The target is a chorismate mutase from Pseudomonadota: MTATPHPLPLCTSLDEVRQHIDRIDCQLVALIAERGGYVAQAAGFKRSADDVAAPQRVAQVLDKVRTLAQQQGASPEVVEAVWRAMIEAFIREEHAQWQAQGSQA

The starting binder is a nanobody: QVQLQESGGGSVQAGGSLRLSCVASGSTDNIMLMDWYRQAPGKQRELVAGIGASGSIEYGDFVKGRFTISRDNAKNTVYLQMDSLKPEDTAVYYCAALDITRSGKAYEYWGHGTQVTVSS

Predicted starting complex, target first:
Amino acid sequence: MTATPHPLPLCTSLDEVRQHIDRIDCQLVALIAERGGYVAQAAGFKRSADDVAAPQRVAQVLDKVRTLAQQQGASPEVVEAVWRAMIEAFIREEHAQWQAQGSQA
Amino acid sequence: QVQLQESGGGSVQAGGSLRLSCVASGSTDNIMLMDWYRQAPGKQRELVAGIGASGSIEYGDFVKGRFTISRDNAKNTVYLQMDSLKPEDTAVYYCAALDITRSGKAYEYWGHGTQVTVSS
Repeated sequence: MTATPHPLPLCTSLDEVRQHIDRIDCQLVALIAERGGYVAQAAGFKRSADDVAAPQRVAQVLDKVRTLAQQQGASPEVVEAVWRAMIEAFIREEHAQWQAQGSQA
Repeated sequence: QVQLQESGGGSVQAGGSLRLSCVASGSTDNIMLMDWYRQAPGKQRELVAGIGASGSIEYGDFVKGRFTISRDNAKNTVYLQMDSLKPEDTAVYYCAALDITRSGKAYEYWGHGTQVTVSS
């Protein structure tokens, strides 16, 4: 079993490279927004038991994305670093949302 | 293995200040979050302030600018500067760390707590 490199067009300039990266960044932001929406829904379902389950869920997600990186020919180290930062940001946002809901009661 | 040691608690009059410290030791390279929580008698534990490995910072709503969290990476120490203290801030303050290892295991570490008492 071998990971197949992504077949990328050969760019002829730095501007062409940047155009492809910019296109991909638009797609990534859209997916991050969608992910954030589902993370917010999950917080609503699991308030009473979340402390114990949430750390194990974070660990599961990081393990899954490392595996996906290997399967897709990406660096597991790069992907894990990105997901750690993204999960940290979402944990902070989720907690802020939880506090806002509690203060409205 | 991570060990957390709080210090800096004590008694102070309302309007006073205290500075809490949390020193982390052991295998600290994979700590994702270091947070301060507090628990008063008869109340649920609540987040006071948190600082993440990426530098993200969060405060509980009740803080309202009175507390400041900071970190000294060279000393593996997180500080909580508490100003304009109120009797309602009386609680045991706990340092907590979320450690996510490269092997995919999650660990939550807690210090023993330090008492903060604010008299009116």

The site is a largely helical face of the enzyme, with the hydrophobic Pro55, Val58, Leu62, Ile87 and Ile91 alongside the polar Arg84, Glu88, Arg92 and His95. We number each chain sequentially, without an antibody scheme. Every structure and outcome here is a computer prediction, not a laboratory measurement. Each variant is built on the baseline, the best design so far.

We begin with p.Asn30Asp in CDR1, where the asparagine only grazes the target's Arg84. The swap leaves the predicted hold on the target about as it was. The variant cannot be placed reliably, so we cannot tell whether the new acid finds that arginine. The baseline stays.

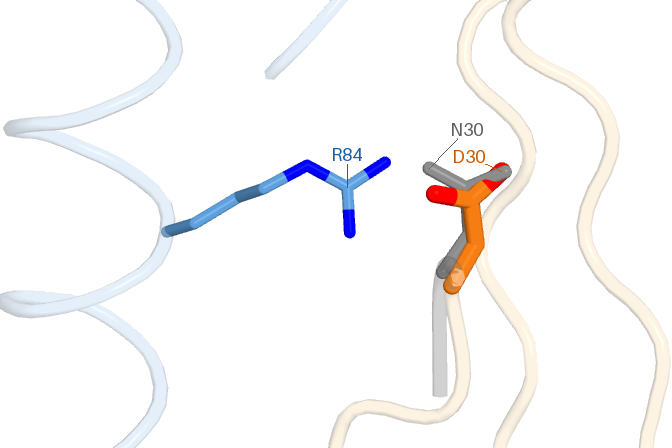
p.Asn30Asp beside the target's Arg84, with the old side chain gray, the new one orange and target residues blue. Throughout, dashed lines are the polar contacts of just the one model drawn; the description keeps to bonds found in a majority of the models.

Next is p.Ser54Thr + p.Ser56Gly + p.Lys105Arg. Both CDR2 serines hydrogen-bond to the target's Glu88, while the CDR3 lysine brushes its Ala59. This variant shows poorer predicted binding. Its pose is uncertain, but glycine has no hydroxyl to offer Glu88, which may contribute.

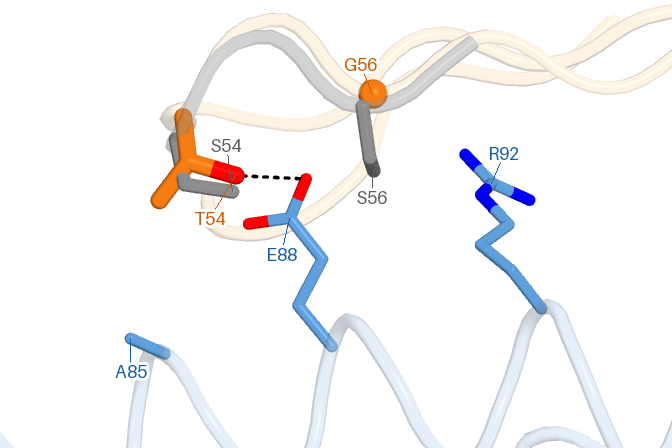
p.Ser54Thr + p.Ser56Gly near the target's Ala85, Glu88 and Arg92.

In CDR3, p.Glu108Leu replaces an acid resting on the target's Pro55. The variant is modelled as neither stronger nor weaker, and we set it aside. There is no dependable pose, though the tie suggests that the charge is dispensable.

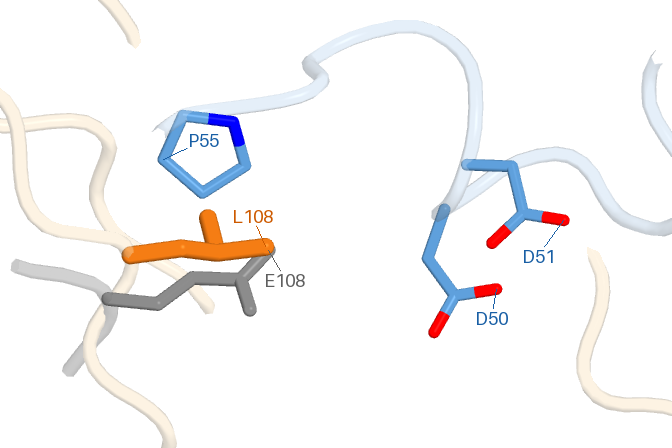
p.Glu108Leu near the target's Asp50, Asp51 and Pro55.

With p.Leu33Asp, we swap a CDR1 leucine lying against the target's Glu88 and Ile91. Against the baseline, it likely loses on binding. The new contacts are unresolved, but an acid plausibly suits neither another acid nor a hydrophobic neighbour.

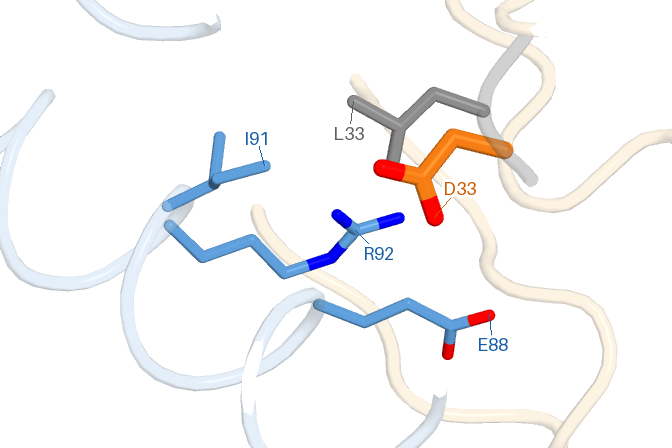
p.Leu33Asp among the target's Glu88, Ile91 and Arg92.

Now take p.Tyr59Asp, at a CDR2 tyrosine that hardly reaches the target's Gln99. The predicted hold is looser, with no clear pose. So faint a contact does not explain this; perhaps the ring supports the nanobody itself.

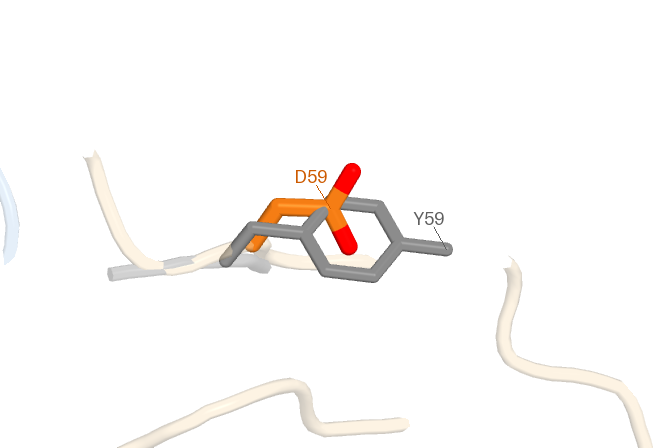
p.Tyr59Asp, with no target residue close enough to draw.

Then comes p.Gly50Asp + p.Ile100Leu + p.Glu108Arg. The glycine skims the target's Arg92, and the glutamate meets its Pro55. In CDR3, Ile100 nestles against the target's Val58, Ala59, Leu62 and Arg84, also bonding to Arg84 through its backbone. Computed binding is poorer. Without a trustworthy pose, we cannot separate the altered shape at 100 from the new charges.

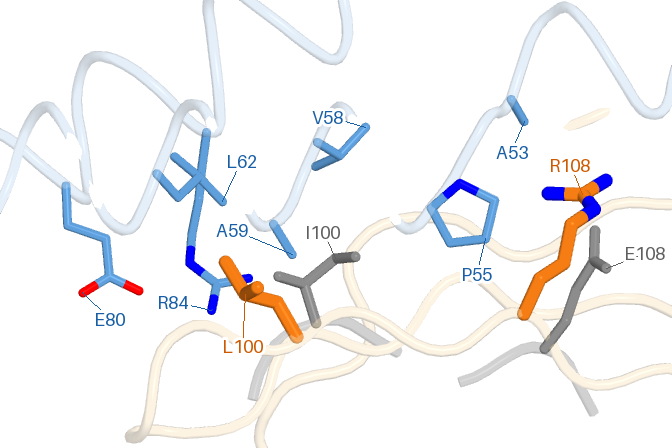
p.Ile100Leu + p.Glu108Arg near the target's Pro55, Val58, Leu62 and Arg84.

The variant p.Ser54Lys + p.Ile100Thr + p.Ala106Phe changes that same isoleucine, a serine bonded to the target's Glu88, and a CDR3 alanine on its Pro55. It is predicted to be the weaker binder. Its placement is unsure; threonine may offer too little hydrophobic surface, or phenylalanine too much bulk.

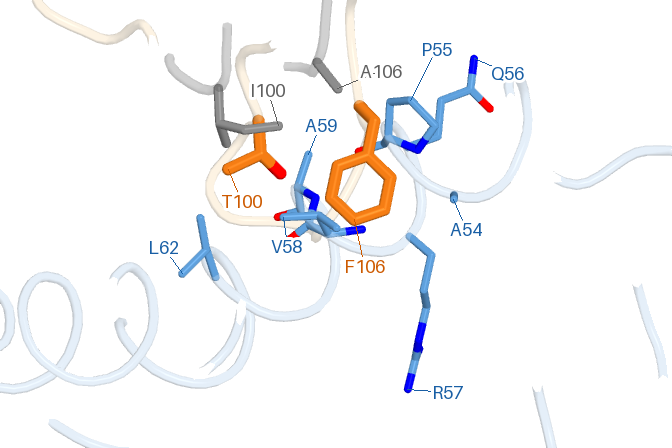
p.Ile100Thr + p.Ala106Phe, laid onto the baseline's pose, near the target's Pro55, Val58 and Leu62.

Consider p.Leu33Met + p.Ile100Leu + p.Gly104Ala. The leucine and isoleucine make the contacts we have seen, and the CDR3 glycine just reaches the target's Ala59. This combination likely loses on binding, again without a settled pose. Replacing Ile100 is a recurring suspect, though never tested alone.

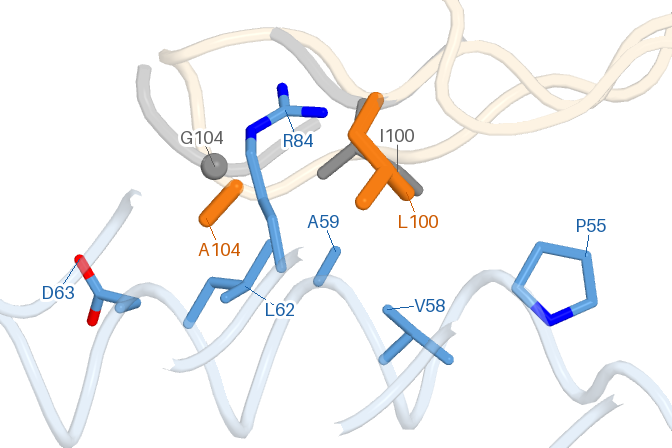
p.Ile100Leu + p.Gly104Ala near the target's Val58, Ala59, Leu62 and Arg84.

We turn to p.Met32Leu + p.Ser54Phe + p.Glu108Leu. The CDR1 methionine touches the target's Val58, Arg84 and Ile87, the serine bonds to Glu88, and the glutamate sits on Pro55. The predicted hold is tighter, making this our new baseline. Phe54 spreads over the target's Arg84, Ala85 and Glu88, keeping the backbone bond to Glu88. Leu32 meets the target's Arg84 and Glu88, and Leu108 stays on Pro55. The ring may gain by covering the carbon stems of charged side chains. Since p.Glu108Leu alone tied, the other swaps are the likelier contributors.

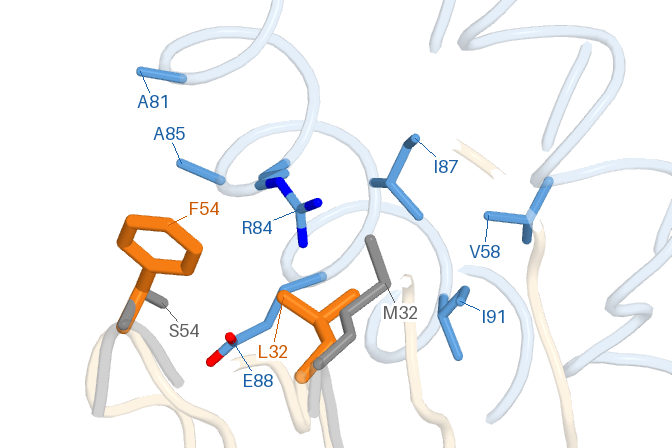
p.Met32Leu + p.Ser54Phe near the target's Val58, Arg84, Ala85 and Glu88.

In p.Gly104Leu, the glycine being replaced lies at the fringe of the target's Ala59, Leu62 and Arg66. The variant shows better predicted binding, and we carry it forward. Leu104 presses against the target's Leu62, Arg66 and Glu80, probably filling space that glycine left empty and that the earlier alanine was too short to fill.

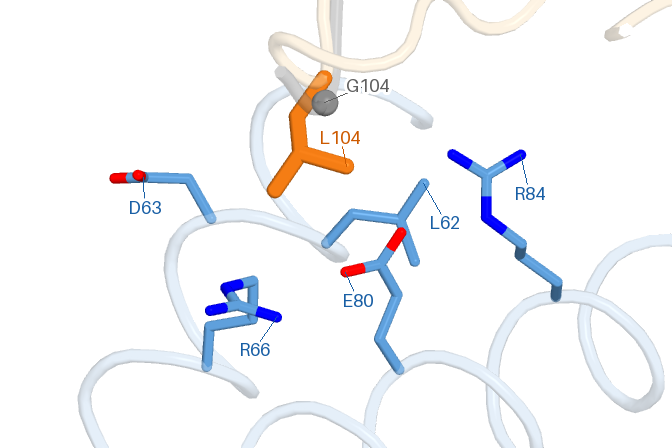
p.Gly104Leu beside the target's Leu62, Arg66 and Glu80.

Next we have p.Gly55Pro + p.Glu58Arg + p.Thr101Arg. The glycine grazes the target's Glu88, and the threonine's backbone bonds to Arg84. In CDR2, Glu58 forms a salt bridge with the target's Arg92 and hydrogen-bonds to His95 and the Ala96 backbone. This is modelled as a far weaker binder. Pro55 and Arg101 of the binder keep their predecessors' contacts, but Arg58 loses the polar bonds while still lying against the target's Arg92. Charge repulsion is a plausible cause, though proline could also strain the loop.

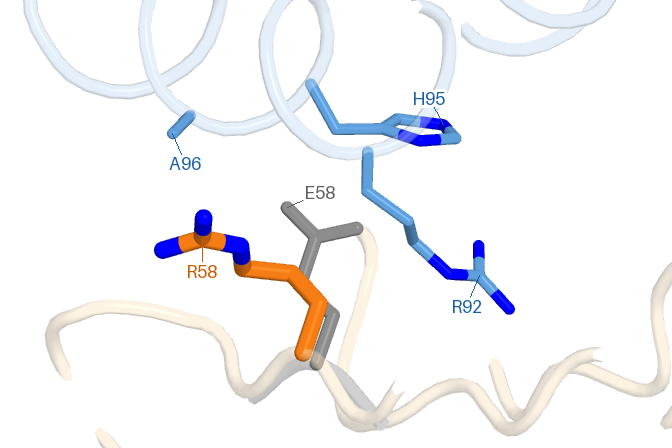
p.Glu58Arg near the target's Arg92, His95 and Ala96.

The variant p.Gly50Leu + p.Glu58Leu + p.Tyr59Phe swaps that same glutamate, plus residues faintly touching the target's Arg92 and Gln99, respectively. It likely wins on binding and becomes the baseline. Both leucines settle against the target's Arg92 and His95, with Leu58 also reaching Ala96, while Phe59 stays peripheral. Salt bridges to Arg92 from the binder's Asp35 and Glu58 disappear, but its Gly55 and Ile57 gain backbone bonds to the target's Glu88 and Arg92. Hydrophobic cover and backbone bonding apparently outweigh the lost charge pairs, although no swap is isolated.

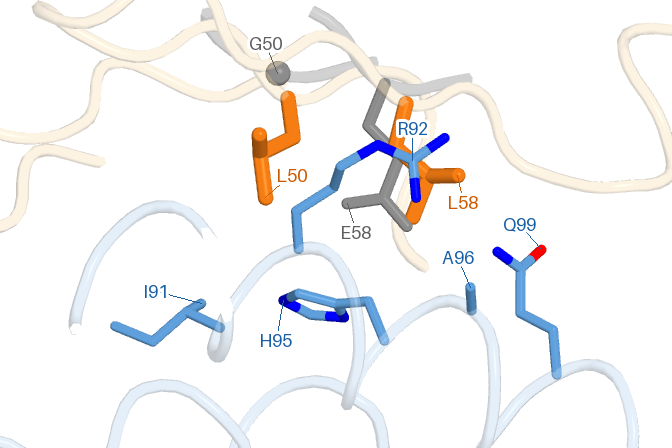
p.Gly50Leu + p.Glu58Leu near the target's Ile91, Arg92, His95 and Ala96.

With p.Ala106Ile, we enlarge a side chain tucked against the target's Pro55 and Val58. The predicted hold is much looser. Isoleucine adds contact with the target's Ala59, but the binder's Ile100 loses Val58 and its Tyr37 loses Ala49. Bulk here may wedge the partners apart, which would also fit the earlier phenylalanine.

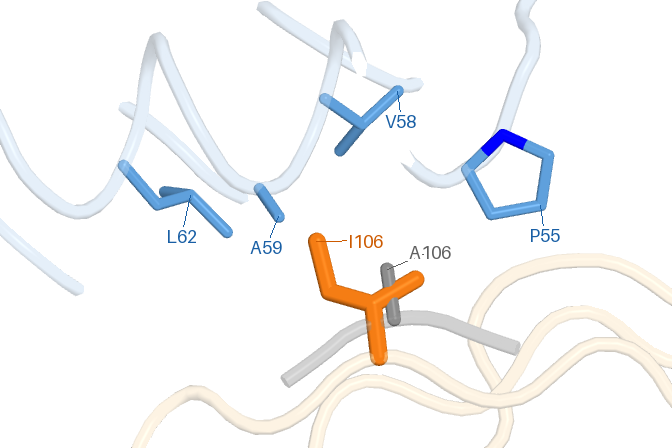
p.Ala106Ile near the target's Pro55, Val58, Ala59 and Leu62.

In CDR2, p.Ala53Phe changes a residue whose backbone bonds to the target's Glu88. Predicted binding is essentially unchanged, so alanine stays. The bond survives, the ring finds no partner, and the binder's Leu33 and Ile100 lose some contact. This position seems to work through its backbone.

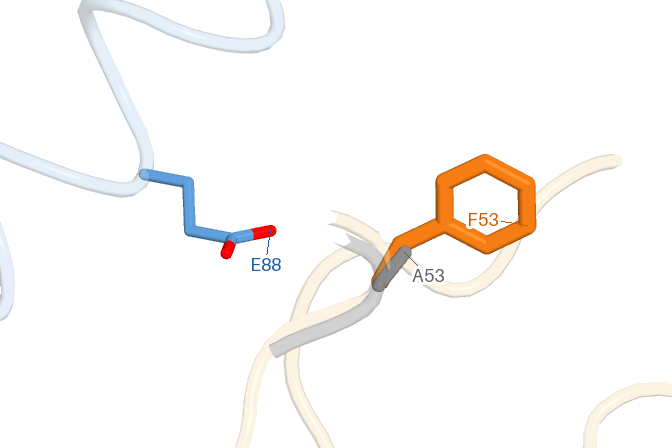
p.Ala53Phe beside the target's Glu88.

Within CDR3, we try p.Leu98Pro + p.Lys105Arg + p.Tyr107Phe. The leucine leans on the target's Pro55, while the lysine and tyrosine only brush Ala59 and Pro55, respectively. The variant is computed to be far weaker, with no credible pose. Proline may distort the base of the loop, though we cannot single it out.

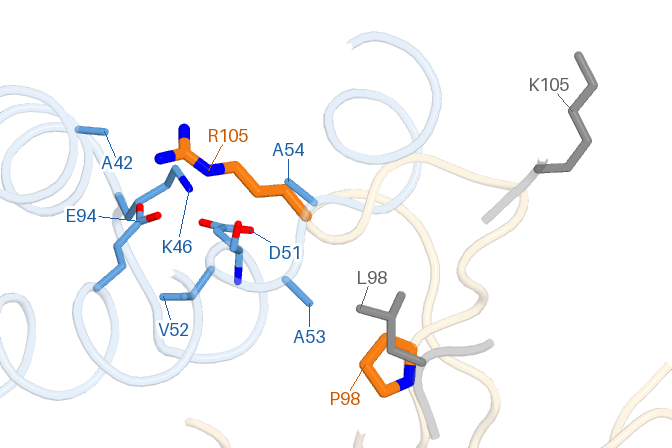
p.Leu98Pro + p.Lys105Arg, laid onto the baseline's pose, near the target's Asp51, Val52 and Ala53.

We revisit p.Asn30Asp, whose asparagine now has no steady contact with the target. It likely ties on binding and is not kept. Asp30 forms a salt bridge with the target's Arg84, but the binder's Ile100 and Thr101 lose their backbone bonds to that arginine. One interaction seems to be traded for others.

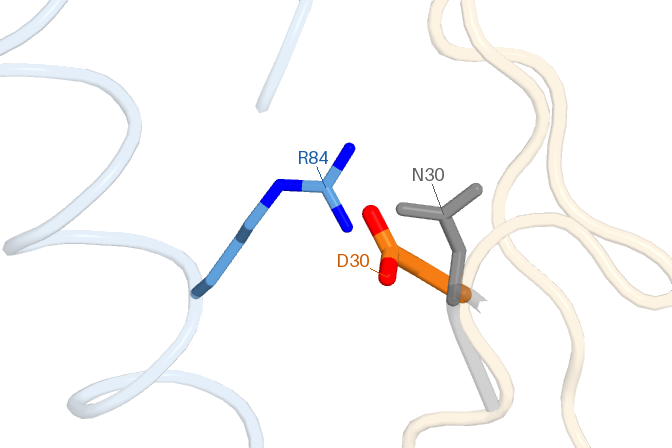
p.Asn30Asp beside the target's Arg84.

Now p.Phe54Val removes the ring covering the target's Arg84, Ala85 and Glu88. It leaves the predicted hold looser. Valine keeps Ala85 and Glu88 but no longer reaches Arg84, and the binder's Thr101 loses its bond there too. This single swap suggests that the ring's broad surface matters.

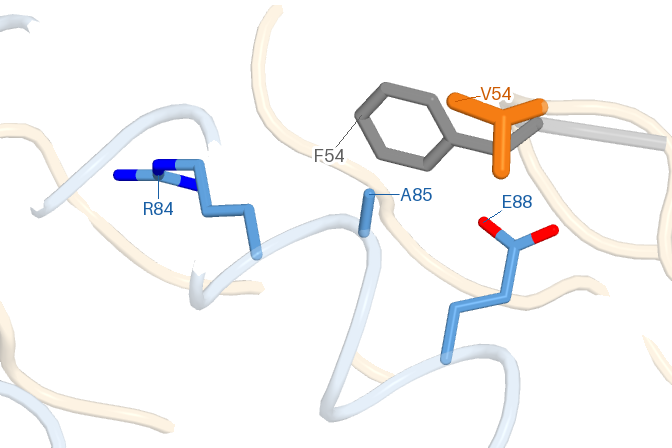
p.Phe54Val near the target's Arg84, Ala85 and Glu88.

The best design therefore carries p.Met32Leu + p.Gly50Leu + p.Ser54Phe + p.Glu58Leu + p.Tyr59Phe + p.Gly104Leu + p.Glu108Leu. It is predicted to bind far better than the start, with moderate confidence in the modelled interface.

Here is its sequence: QVQLQESGGGSVQAGGSLRLSCVASGSTDNILLMDWYRQAPGKQRELVALIGAFGSILFGDFVKGRFTISRDNAKNTVYLQMDSLKPEDTAVYYCAALDITRSLKAYLYWGHGTQVTVSS

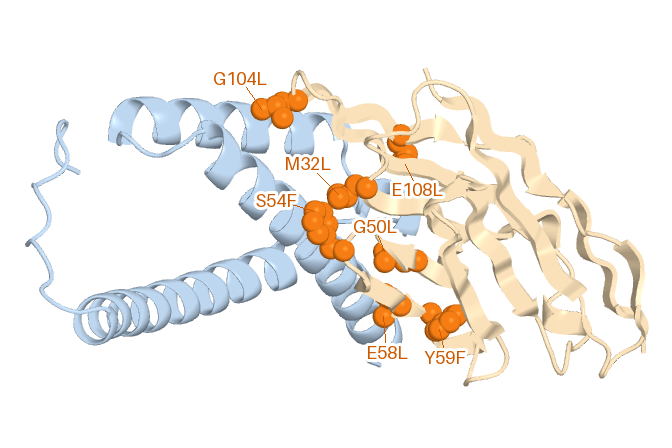
The final complex, with the target pale blue, the binder pale orange and the changed side chains as orange spheres.

So what does this target want? The predictions favor hydrophobic side chains, even against its charged residues. Single swaps support leucine at binder position 104, on the target's Leu62, Arg66 and Glu80, and an aromatic ring at 54, over its Arg84, Ala85 and Glu88. Grouped swaps support leucines at 50 and 58, against the target's Arg92 and His95.

They also favor keeping the binder's Leu33, a small residue at 106 and a ring at 59, and, less certainly, Leu98, Ile100 and the Ser56 hydroxyl. Backbone bonds from CDR2 to the target's Glu88 and Arg92, and from CDR3 to its Arg84, complete the modelled interface. The things to avoid are acids at binder positions 33 and 59, bulk at 106, and probably a positive charge at 58 or proline at 55 or 98.